Substitutions in a nanobody against peptidyl-tRNA hydrolase

The surface covered by the nanobody was a patch of helices and connecting loops on a bilaterian peptidyl-tRNA hydrolase, where aromatic side chains lay among acidic and basic ones. Nothing was measured at the bench: all structures and all effects on binding were computed.

Target sequence: MSTNTIVQYILLRTDLLKEMGWSIGSVVAQACHASTAVLHLYKDDETTMKYLDDMDNMHKVVLEVPNEDSLKKVAEKLKENFISHKLWIEQPENIPTCIALKPYPKDEVKKFVGKYKLLKLQMNGD

Starting nanobody sequence: QVQLVESGGGLVQAGGSLRLSCAASRRGFKILGMAWFRQAPGKEREFVAKIDLQIGETTYGDSVKGRFTISRDNAEYLVYLQMDSLKPEDTAVYYCAADARLPGIRLSPSKVYWGQGTQVTVSS

Folding the sequences together gives this model.
């Protein structure tokens, strides 16, 4: 990918499946919730529009985060650094499960997300 | 470039209130968000509050939730920080920050621009 490629980064808790017993479908739905929400919130943003204008070539990168505390720490860092995102709070459990960033040129956000590993779950790691 | 001018700092007694203002001069930049940070002597800069100017969402640091309110003027890139129930530990230089980019076909990276700061002193 070029340095100007617009990418949507998603951070997903792996403990939902591994420790809390959520089905793979429920875990995947968290990423879908967060992604849909952030794209809607920022639908008029120039980079979101450019990302969606090239719809057949949208790039998403799903990264793993081990637990709720780690996810919340990422959310705090993103807020403090003006990185637009959605932290998805799943109901009825009322727990944070996933962060989806607004689409960004990769270089603008890599220092905030580059330390996280690609998700290795069957649904996302195939 | 983006220039930021803070105002409204001063001396206030504990329990009192103060309102800070920040005006952004932008010359073609789109300002995506504005925030307040603060720095007390000998301490690291601390996040206080942010408003996302695209969606209107506000965010607060844990130490100020419920006491401080960030808001915007609808007509300008002017944001306010209303500070209520002030404590001596709120004493700091308060900095306005803005996240901004040039709009257009070639997407320039956004940058964070900083004001010069305004002193807030809360006496016991």
């Amino acid at each position: 990918m070029s340095t100007n490629t617009i990418v949507q980064y998603i951070l997903l808790r792996t403990d939902l499946l591994k420790e809390m017993g959520w089905s793979i479908g429920s875990v995947v739905a968290q990423a879908c919730h967060a992604s849909t929400a952030v794209l809607h919130l920022y639908k008029d943003d120039e980079t979101t529009m450019k990302y969606l204008d090239d719809m057949d070539n949208m790039h998403k990168v799903v990264l793993e985060v081990p637990n709720e505390d780690s996810l919340k720490k990422v959310a705090e860092k993103l807020k403090e650094n003006f990185i637009s995102h959605k932290l998805w709070i799943e109901q009825p459990e009322n727990i944070p499960t996933c962060i989806a960033l607004k689409p960004y040129p990769k270089d603008e956000v890599k220092k905030f997300v580059g330390k996280y590993k690609l998700l290795k779950l069957q649904m996302n790691g195939d | 470039q983006v220039q930021l001018v803070e105002s409204g700092g001063g001396l206030v007694q504990a329990g009192g209130s103060l309102r800070l203002s920040c005006a952004a001069s932008r010359r073609g930049f789109k300002i995506l968000g504005m925030a307040w940070f603060r720095q007390a002597p000998g301490k690291e800069r601390e996040f206080v509050a942010k408003i996302d100017l695209q969606i209107g969402e506000t965010t607060y640091g844990d130490s100020v939730k419920g006491r401080f309110t960030i808001s915007r003027d609808n007509a300008e890139y002017l944001v306010y920080l209303q500070m209520d129930s002030l404590k001596p530990e709120d004493t700091a230089v308060y900095y306005c920050a803005a996240d901004a980019r040039l709009p257009g076909i070639r997407l320039s990276p956004s940058k964070v621009y900083w004001g010069q700061g305004t002193q807030v002193t809360v006496s016991s």

Residues were numbered sequentially along each chain, without an antibody numbering scheme. All substitutions were in the binder, and each trial was built on, and compared with, the best design so far.

1. In p.Ile55Val/p.Asp99Tyr, the CDR2 isoleucine had rested against target Leu41 and Tyr42, and the CDR3 aspartate against target Phe82. When both substitutions were applied, predicted binding fell sharply, and the starting design was retained. No reliable binding arrangement emerged. Valine may have been too short to cover its hydrophobic patch, or tyrosine too large for the space beside the phenylalanine.

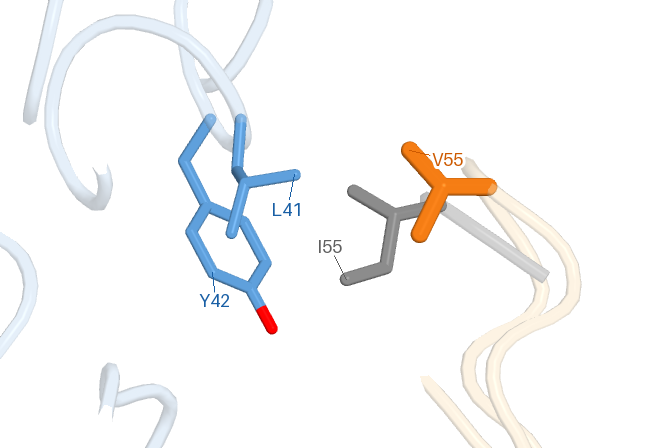
Close-up of p.Ile55Val overlaid on the earlier pose near target Leu41 and Tyr42, with the old side chain in gray, the new one in orange and target residues in blue. Here and below, any dashes link polar atoms that lie close in one sampled model; only those that persist from model to model count as bonds in the text.

2. The substitutions p.Asp99Asn/p.Val112Ile changed two CDR3 residues that lay against target Phe82. Compared with the starting design, they were predicted to enhance affinity, and both were carried forward. The new side chains kept that contact, while binder Arg101 approached the similarly charged target Lys102 and binder Leu107 left target Thr47. Removing a charge beside an aromatic ring and adding hydrophobic bulk could each have helped, but their effects were not separated.

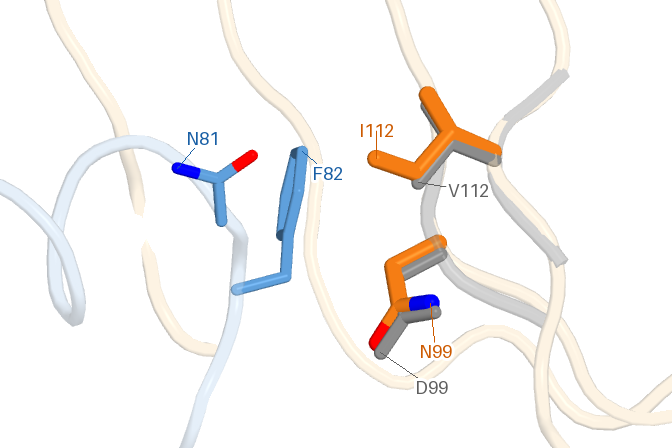
Close-up of p.Asp99Asn/p.Val112Ile with target Asn81 and Phe82.

3. Before p.Gln54Gly/p.Ser110Thr, the CDR2 glutamine lay against target Tyr42 and hydrogen-bonded to Asp45, while the CDR3 serine bonded to target Glu108 through both backbone and side chain. The modelled variant seemed a far weaker binder and was set aside. Its position on the target was uncertain. Glycine could not supply the glutamine's side-chain contacts, although the branching of threonine might also have disturbed CDR3.

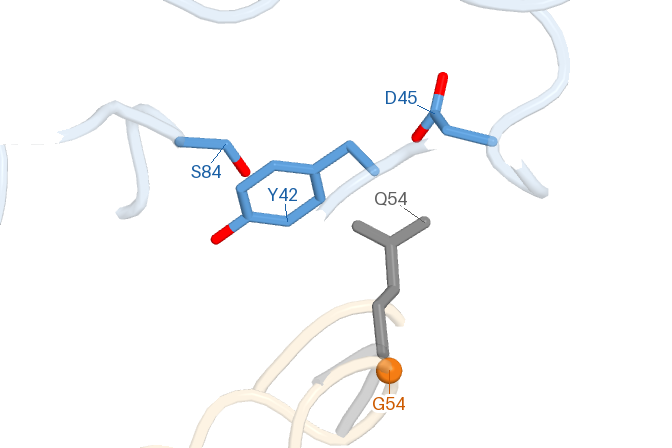
Close-up of p.Gln54Gly overlaid on the earlier pose, with target Tyr42, Asp45 and Ser84.

4. The single substitution p.Asn99His replaced the CDR3 amide adjoining target Phe82 with an imidazole ring. With it applied, binding was predicted to drop steeply, so asparagine stayed. The complex could not be modelled with confidence. Although histidine can stack with aromatic rings, its greater size and different hydrogen-bonding geometry may have suited this site poorly.

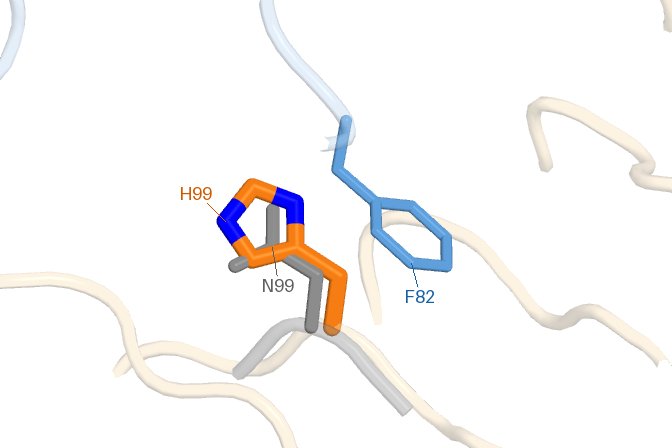
Close-up of p.Asn99His with target Phe82.

5. In p.Asp52Leu/p.Pro109His, the CDR2 aspartate had touched and hydrogen-bonded to target Tyr42, and the CDR3 proline had lain against target Glu108. Relative to the best design so far, the pair was predicted to reduce affinity greatly and was discarded. No dependable pose was obtained. Leucine cannot accept a hydrogen bond from tyrosine, which offered one explanation, though the histidine may have contributed.

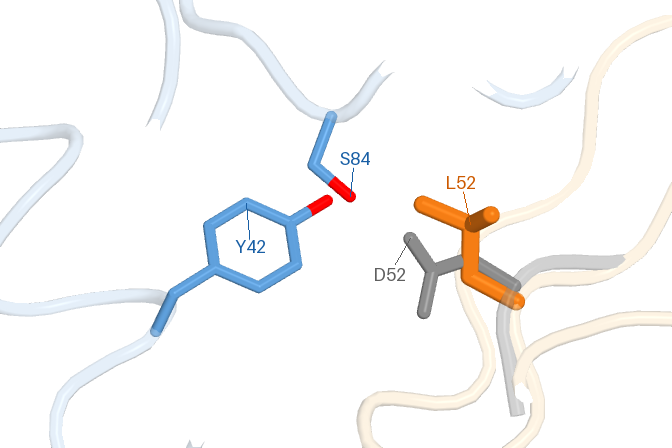
Close-up of p.Asp52Leu overlaid on the earlier pose, with target Tyr42 and Ser84.

6. The pair p.Thr59Asn/p.Asn99His altered a CDR2 contact with target Lys79 and the CDR3 contact with target Phe82. Modelled in complex, this variant appeared to bind more weakly and was not kept. Both new residues still touched the same partners, so the contacts did not explain the decline. Histidine could evidently be accommodated here, but neither variant containing it matched the design with Asn99.

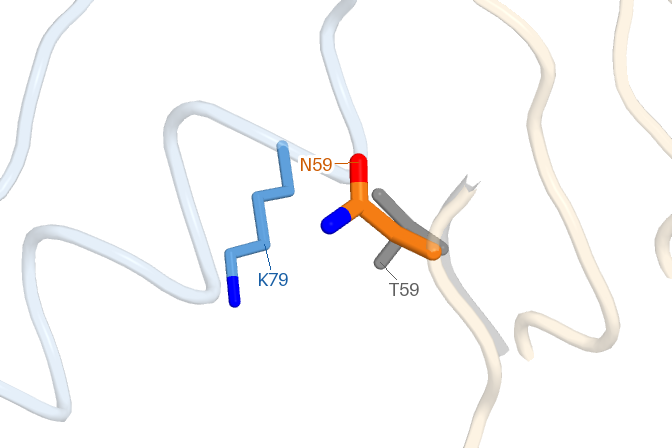
Close-up of p.Thr59Asn with target Lys79.

7. Before p.Ala35Ile/p.Gln54Asn, the CDR1 alanine touched target Phe82, and the CDR2 glutamine contacted target Tyr42 and Asp45. Applying the pair lowered predicted binding severely, and it was dropped. The binder had no well-defined placement. Isoleucine may have crowded the phenylalanine, while asparagine, one methylene shorter than glutamine, may have held its amide too far from the aspartate.

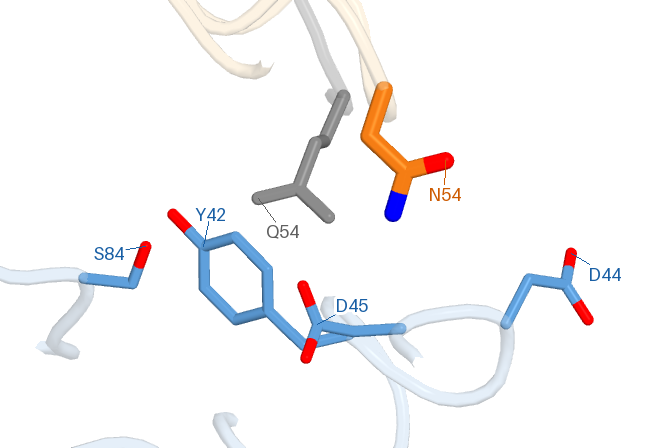
Close-up of p.Gln54Asn with target Tyr42, Asp44, Asp45 and Ser84.

8. The substitution p.Asp52Val changed only the CDR2 aspartate that touched and hydrogen-bonded to target Tyr42. Against the best design so far, it was predicted to reduce affinity substantially, and aspartate was retained. No credible complex resulted. This trial isolated position 52 and suggested that a nonpolar side chain of similar size could not replace the carboxylate, presumably because it offered no hydrogen-bond acceptor.

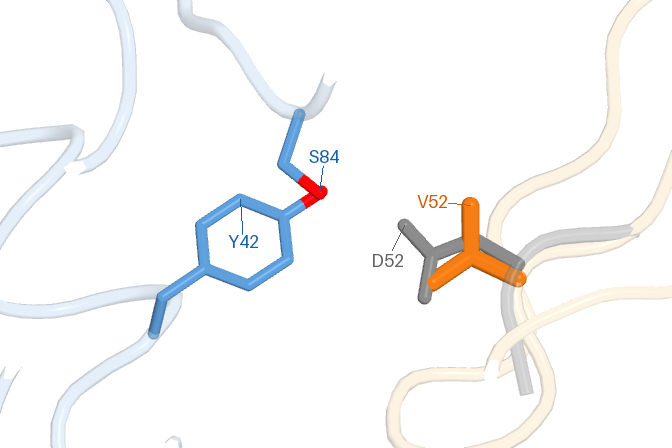
Close-up of p.Asp52Val overlaid on the earlier pose, with target Tyr42 and Ser84.

9. In p.Ala35Ile/p.Leu107Gln, the CDR1 alanine had adjoined target Phe82, and the CDR3 leucine had rested on target Ile6 and Lys50. The variant was seemingly a much weaker binder in the model and was not pursued. Its docking remained unresolved. Crowding at position 35 was again plausible, but so was the cost of placing a polar amide against isoleucine and the aliphatic stem of lysine.

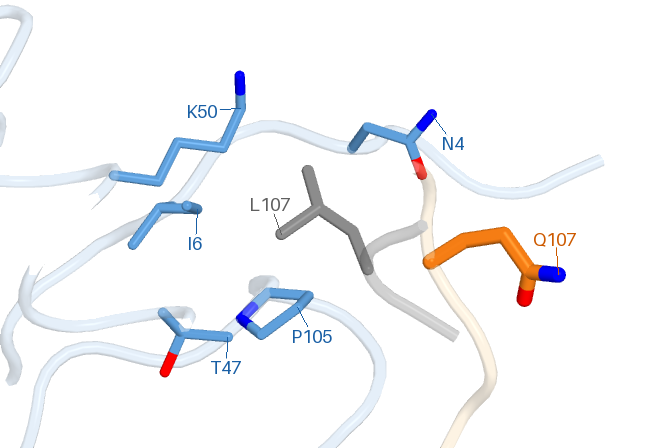
Close-up of p.Leu107Gln overlaid on the earlier pose, with target Asn4, Ile6, Thr47, Lys50 and Pro105.

10. The substitutions p.Gly33Asn/p.Ala35Val enlarged two CDR1 residues, of which the glycine had grazed target Phe82 and the alanine had sat against it. With both applied, computed binding went down markedly, and neither was kept. Both new side chains contacted Phe82, and binder Leu107 regained target Thr47. However, binder Lys50 lost its hydrogen bond to the backbone of target Lys79 and its contact with Phe82, and binder Gln54 no longer lay against target Tyr42. Extra bulk around the ring had probably displaced the neighbouring CDR2 contacts.

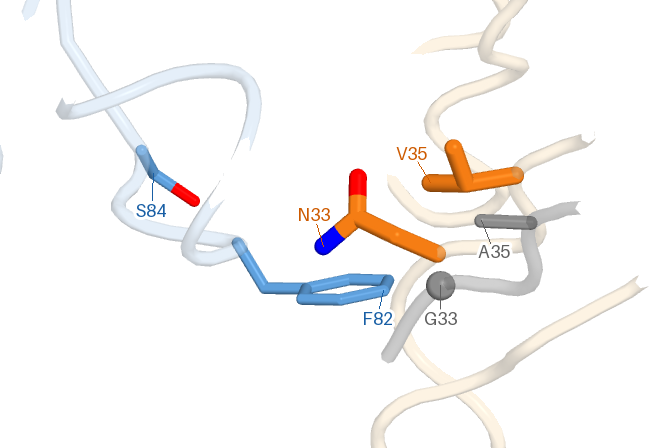
Close-up of p.Gly33Asn/p.Ala35Val with target Phe82 and Ser84.

11. Before p.Ile55Leu/p.Leu107Tyr, the CDR2 isoleucine covered target Leu41 and Tyr42, and the CDR3 leucine met target Ile6 and Lys50. Compared with the best design so far, the pair was predicted to weaken affinity greatly and was rejected. The model gave no trustworthy orientation. Both sites stayed largely hydrophobic, so shape may have mattered, through either the altered branching at 55 or the bulky ring at 107.

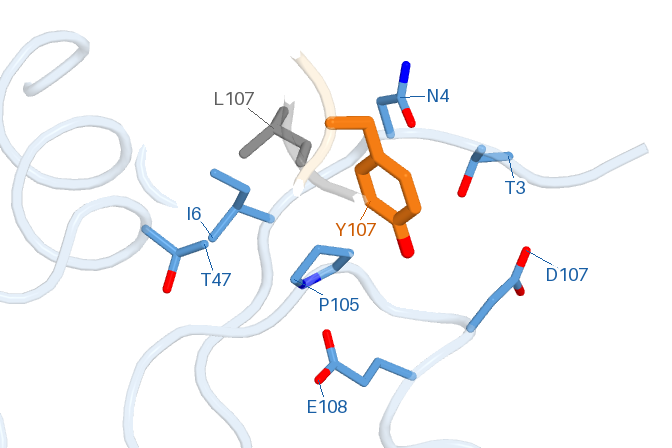
Close-up of p.Leu107Tyr overlaid on the earlier pose, with target residues including Ile6, Thr47 and Pro105.

12. The substitution p.Gly56Asn added a side chain at a CDR2 position that had no consistent contact with the target. The modelled variant appeared to be a stronger binder and became the best design so far. Asn56 also stayed clear of the target, but CDR3 contacts shifted. Binder Arg101 left target Lys102 and formed a salt bridge with Glu46, binder Leu107 gained target Glu46 and Thr47, and binder Pro109 loosened from target Glu108. The benefit was presumably indirect, perhaps arising from loop conformation.

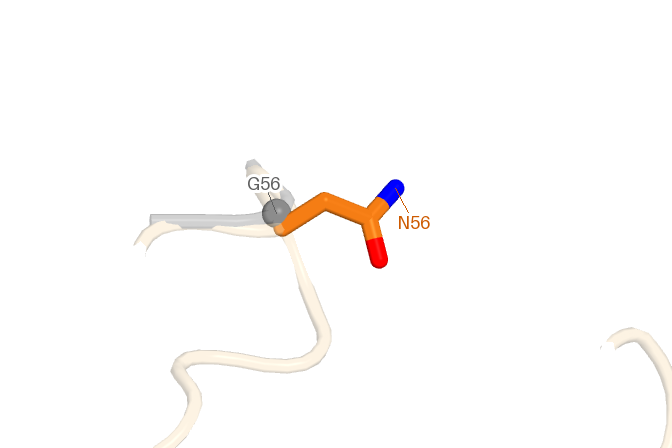
Close-up of p.Gly56Asn, with no target residue near enough to be drawn.

13. In p.Gly104Arg/p.Pro109Leu, the original CDR3 residues had only brushed target Glu46 and Glu108, respectively. Once the pair was applied, predicted binding went down, and the previous design stood. Neither new residue held a persistent contact, and binder Leu107 lost target Glu46. Arginine thus formed no lasting salt bridge despite the nearby acid, and replacing the flexible glycine may have distorted the loop.

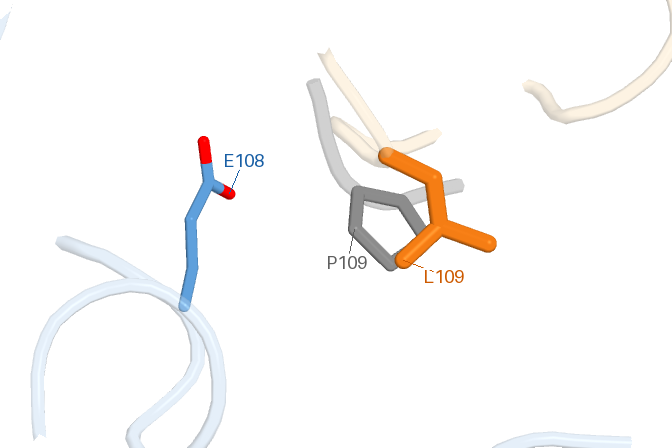
Close-up of p.Pro109Leu with target Glu108.

14. Before p.Asp52Tyr/p.Arg106His, the CDR2 aspartate touched and hydrogen-bonded to target Tyr42, and the CDR3 arginine lay against target Met1. Set against the best design so far, the pair was predicted to reduce affinity sharply and was abandoned. No convincing pose was found. Like leucine and valine, tyrosine removed the compact carboxylate at position 52, which may have sufficed, although an effect of the histidine could not be excluded.

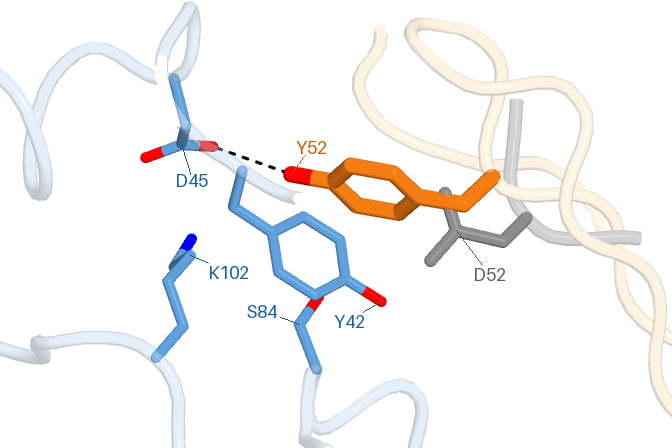
Close-up of p.Asp52Tyr with target Tyr42, Asp45, Ser84 and Lys102.

15. The pair p.Thr58Leu/p.Pro109Leu replaced a CDR2 threonine lacking any regular target contact and the CDR3 proline that skimmed target Glu108. In the modelled complex the variant seemed to bind more strongly, and both substitutions were carried forward. Leu58 remained away from the target, whereas Leu109 settled against target Pro105, a suitable nonpolar partner. That contact may have helped, but it had been absent when Leu109 accompanied Arg104, and Leu58 was never tested alone.

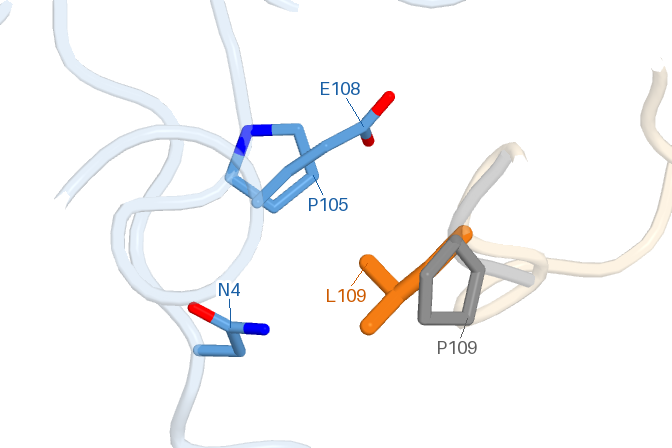
Close-up of p.Pro109Leu with target Asn4, Pro105 and Glu108.

16. The substitutions p.Asn99Asp/p.Leu102Ile, both in CDR3, restored the original charge at the position touching target Phe82 and changed a leucine without stable target contacts. With them applied, binding was expected to go down, so neither was adopted. Asp99 still touched the ring, and Ile102 found no steady partner. Together with the second trial, this suggested that a neutral amide suited the aromatic neighbour better than a carboxylate, though neither trial isolated that exchange.

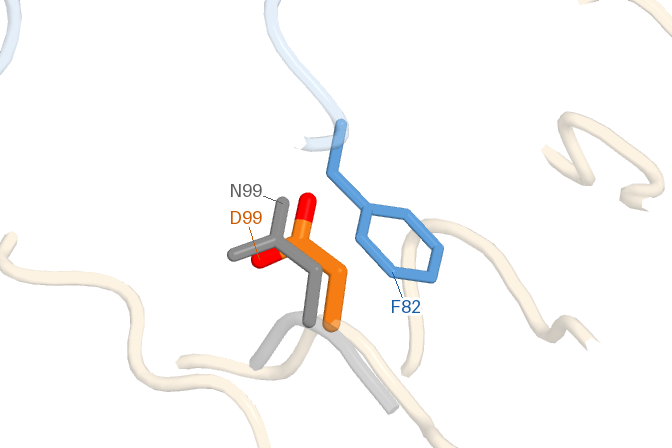
Close-up of p.Asn99Asp with target Phe82.

17. In p.Leu102Asp/p.Pro103Thr, the CDR3 leucine had made no sustained target contact, and the adjacent proline had only a marginal one with target Glu46. Compared with the best design so far, the pair was predicted to leave affinity about the same, and it was not adopted. Neither new residue engaged the target consistently. These positions probably faced solvent, which would explain their tolerance of polar side chains.

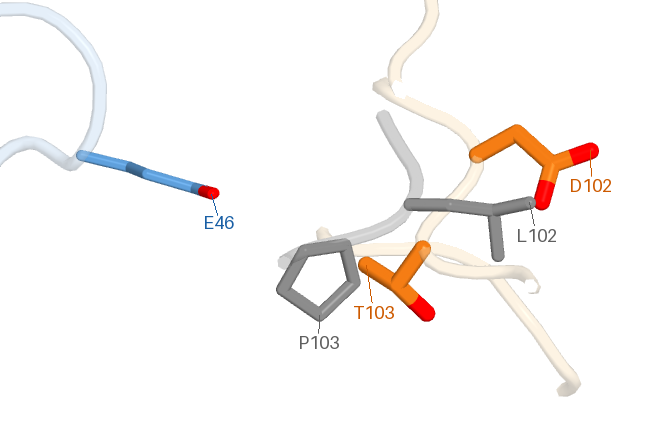
Close-up of p.Leu102Asp/p.Pro103Thr with target Glu46.

The best design overall came from trial 15 and carried p.Gly56Asn/p.Thr58Leu/p.Asp99Asn/p.Pro109Leu/p.Val112Ile. It was predicted to bind far better than the starting nanobody, with a confidently modelled interface.

Final nanobody sequence: QVQLVESGGGLVQAGGSLRLSCAASRRGFKILGMAWFRQAPGKEREFVAKIDLQINELTYGDSVKGRFTISRDNAEYLVYLQMDSLKPEDTAVYYCAANARLPGIRLSLSKIYWGQGTQVTVSS

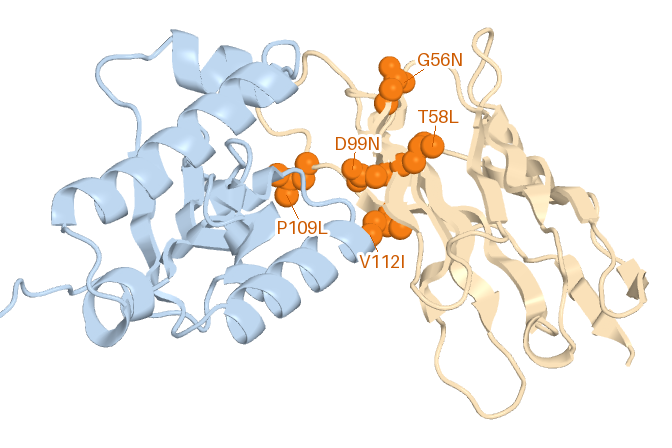
The whole final complex, with the target in pale blue, the binder in pale orange and side chains that differ from the start as orange spheres.

Taken together, the predictions favored a close, largely uncharged enclosure for target Phe82, formed by small binder residues at 33, 35 and 97, a neutral amide at 99 and isoleucine at 112. Beside it, binder Lys50 touched the ring and bonded to the backbone of target Lys79, while binder Thr59 and framework Phe47 covered target Lys79 and Glu80, respectively. Around target Leu41, Tyr42 and Asp45, the favored CDR2 offered a short hydrogen-bond acceptor at 52, a long amide at 54 and isoleucine at 55. Further along CDR3, the best design used the backbone of Gly104 to bond to target Glu46, Leu109 to cover target Pro105 and Ser110 to bond to target Glu108.

The predictions argued against added bulk at 33 and 35, rings at 99, loss of the carboxylate at 52, shortening of 54 and replacement of Ile55, Gly104 or Leu107, although most of this evidence came from paired substitutions. They tolerated polar residues at 102 and 103 and favored a design with Asn56 and Leu58, neither of which held a target contact. Binder Asp62 near target Glu76, and binder Arg101, again near target Lys102 in the final model, remained as like-charge pairings whose relief was untested.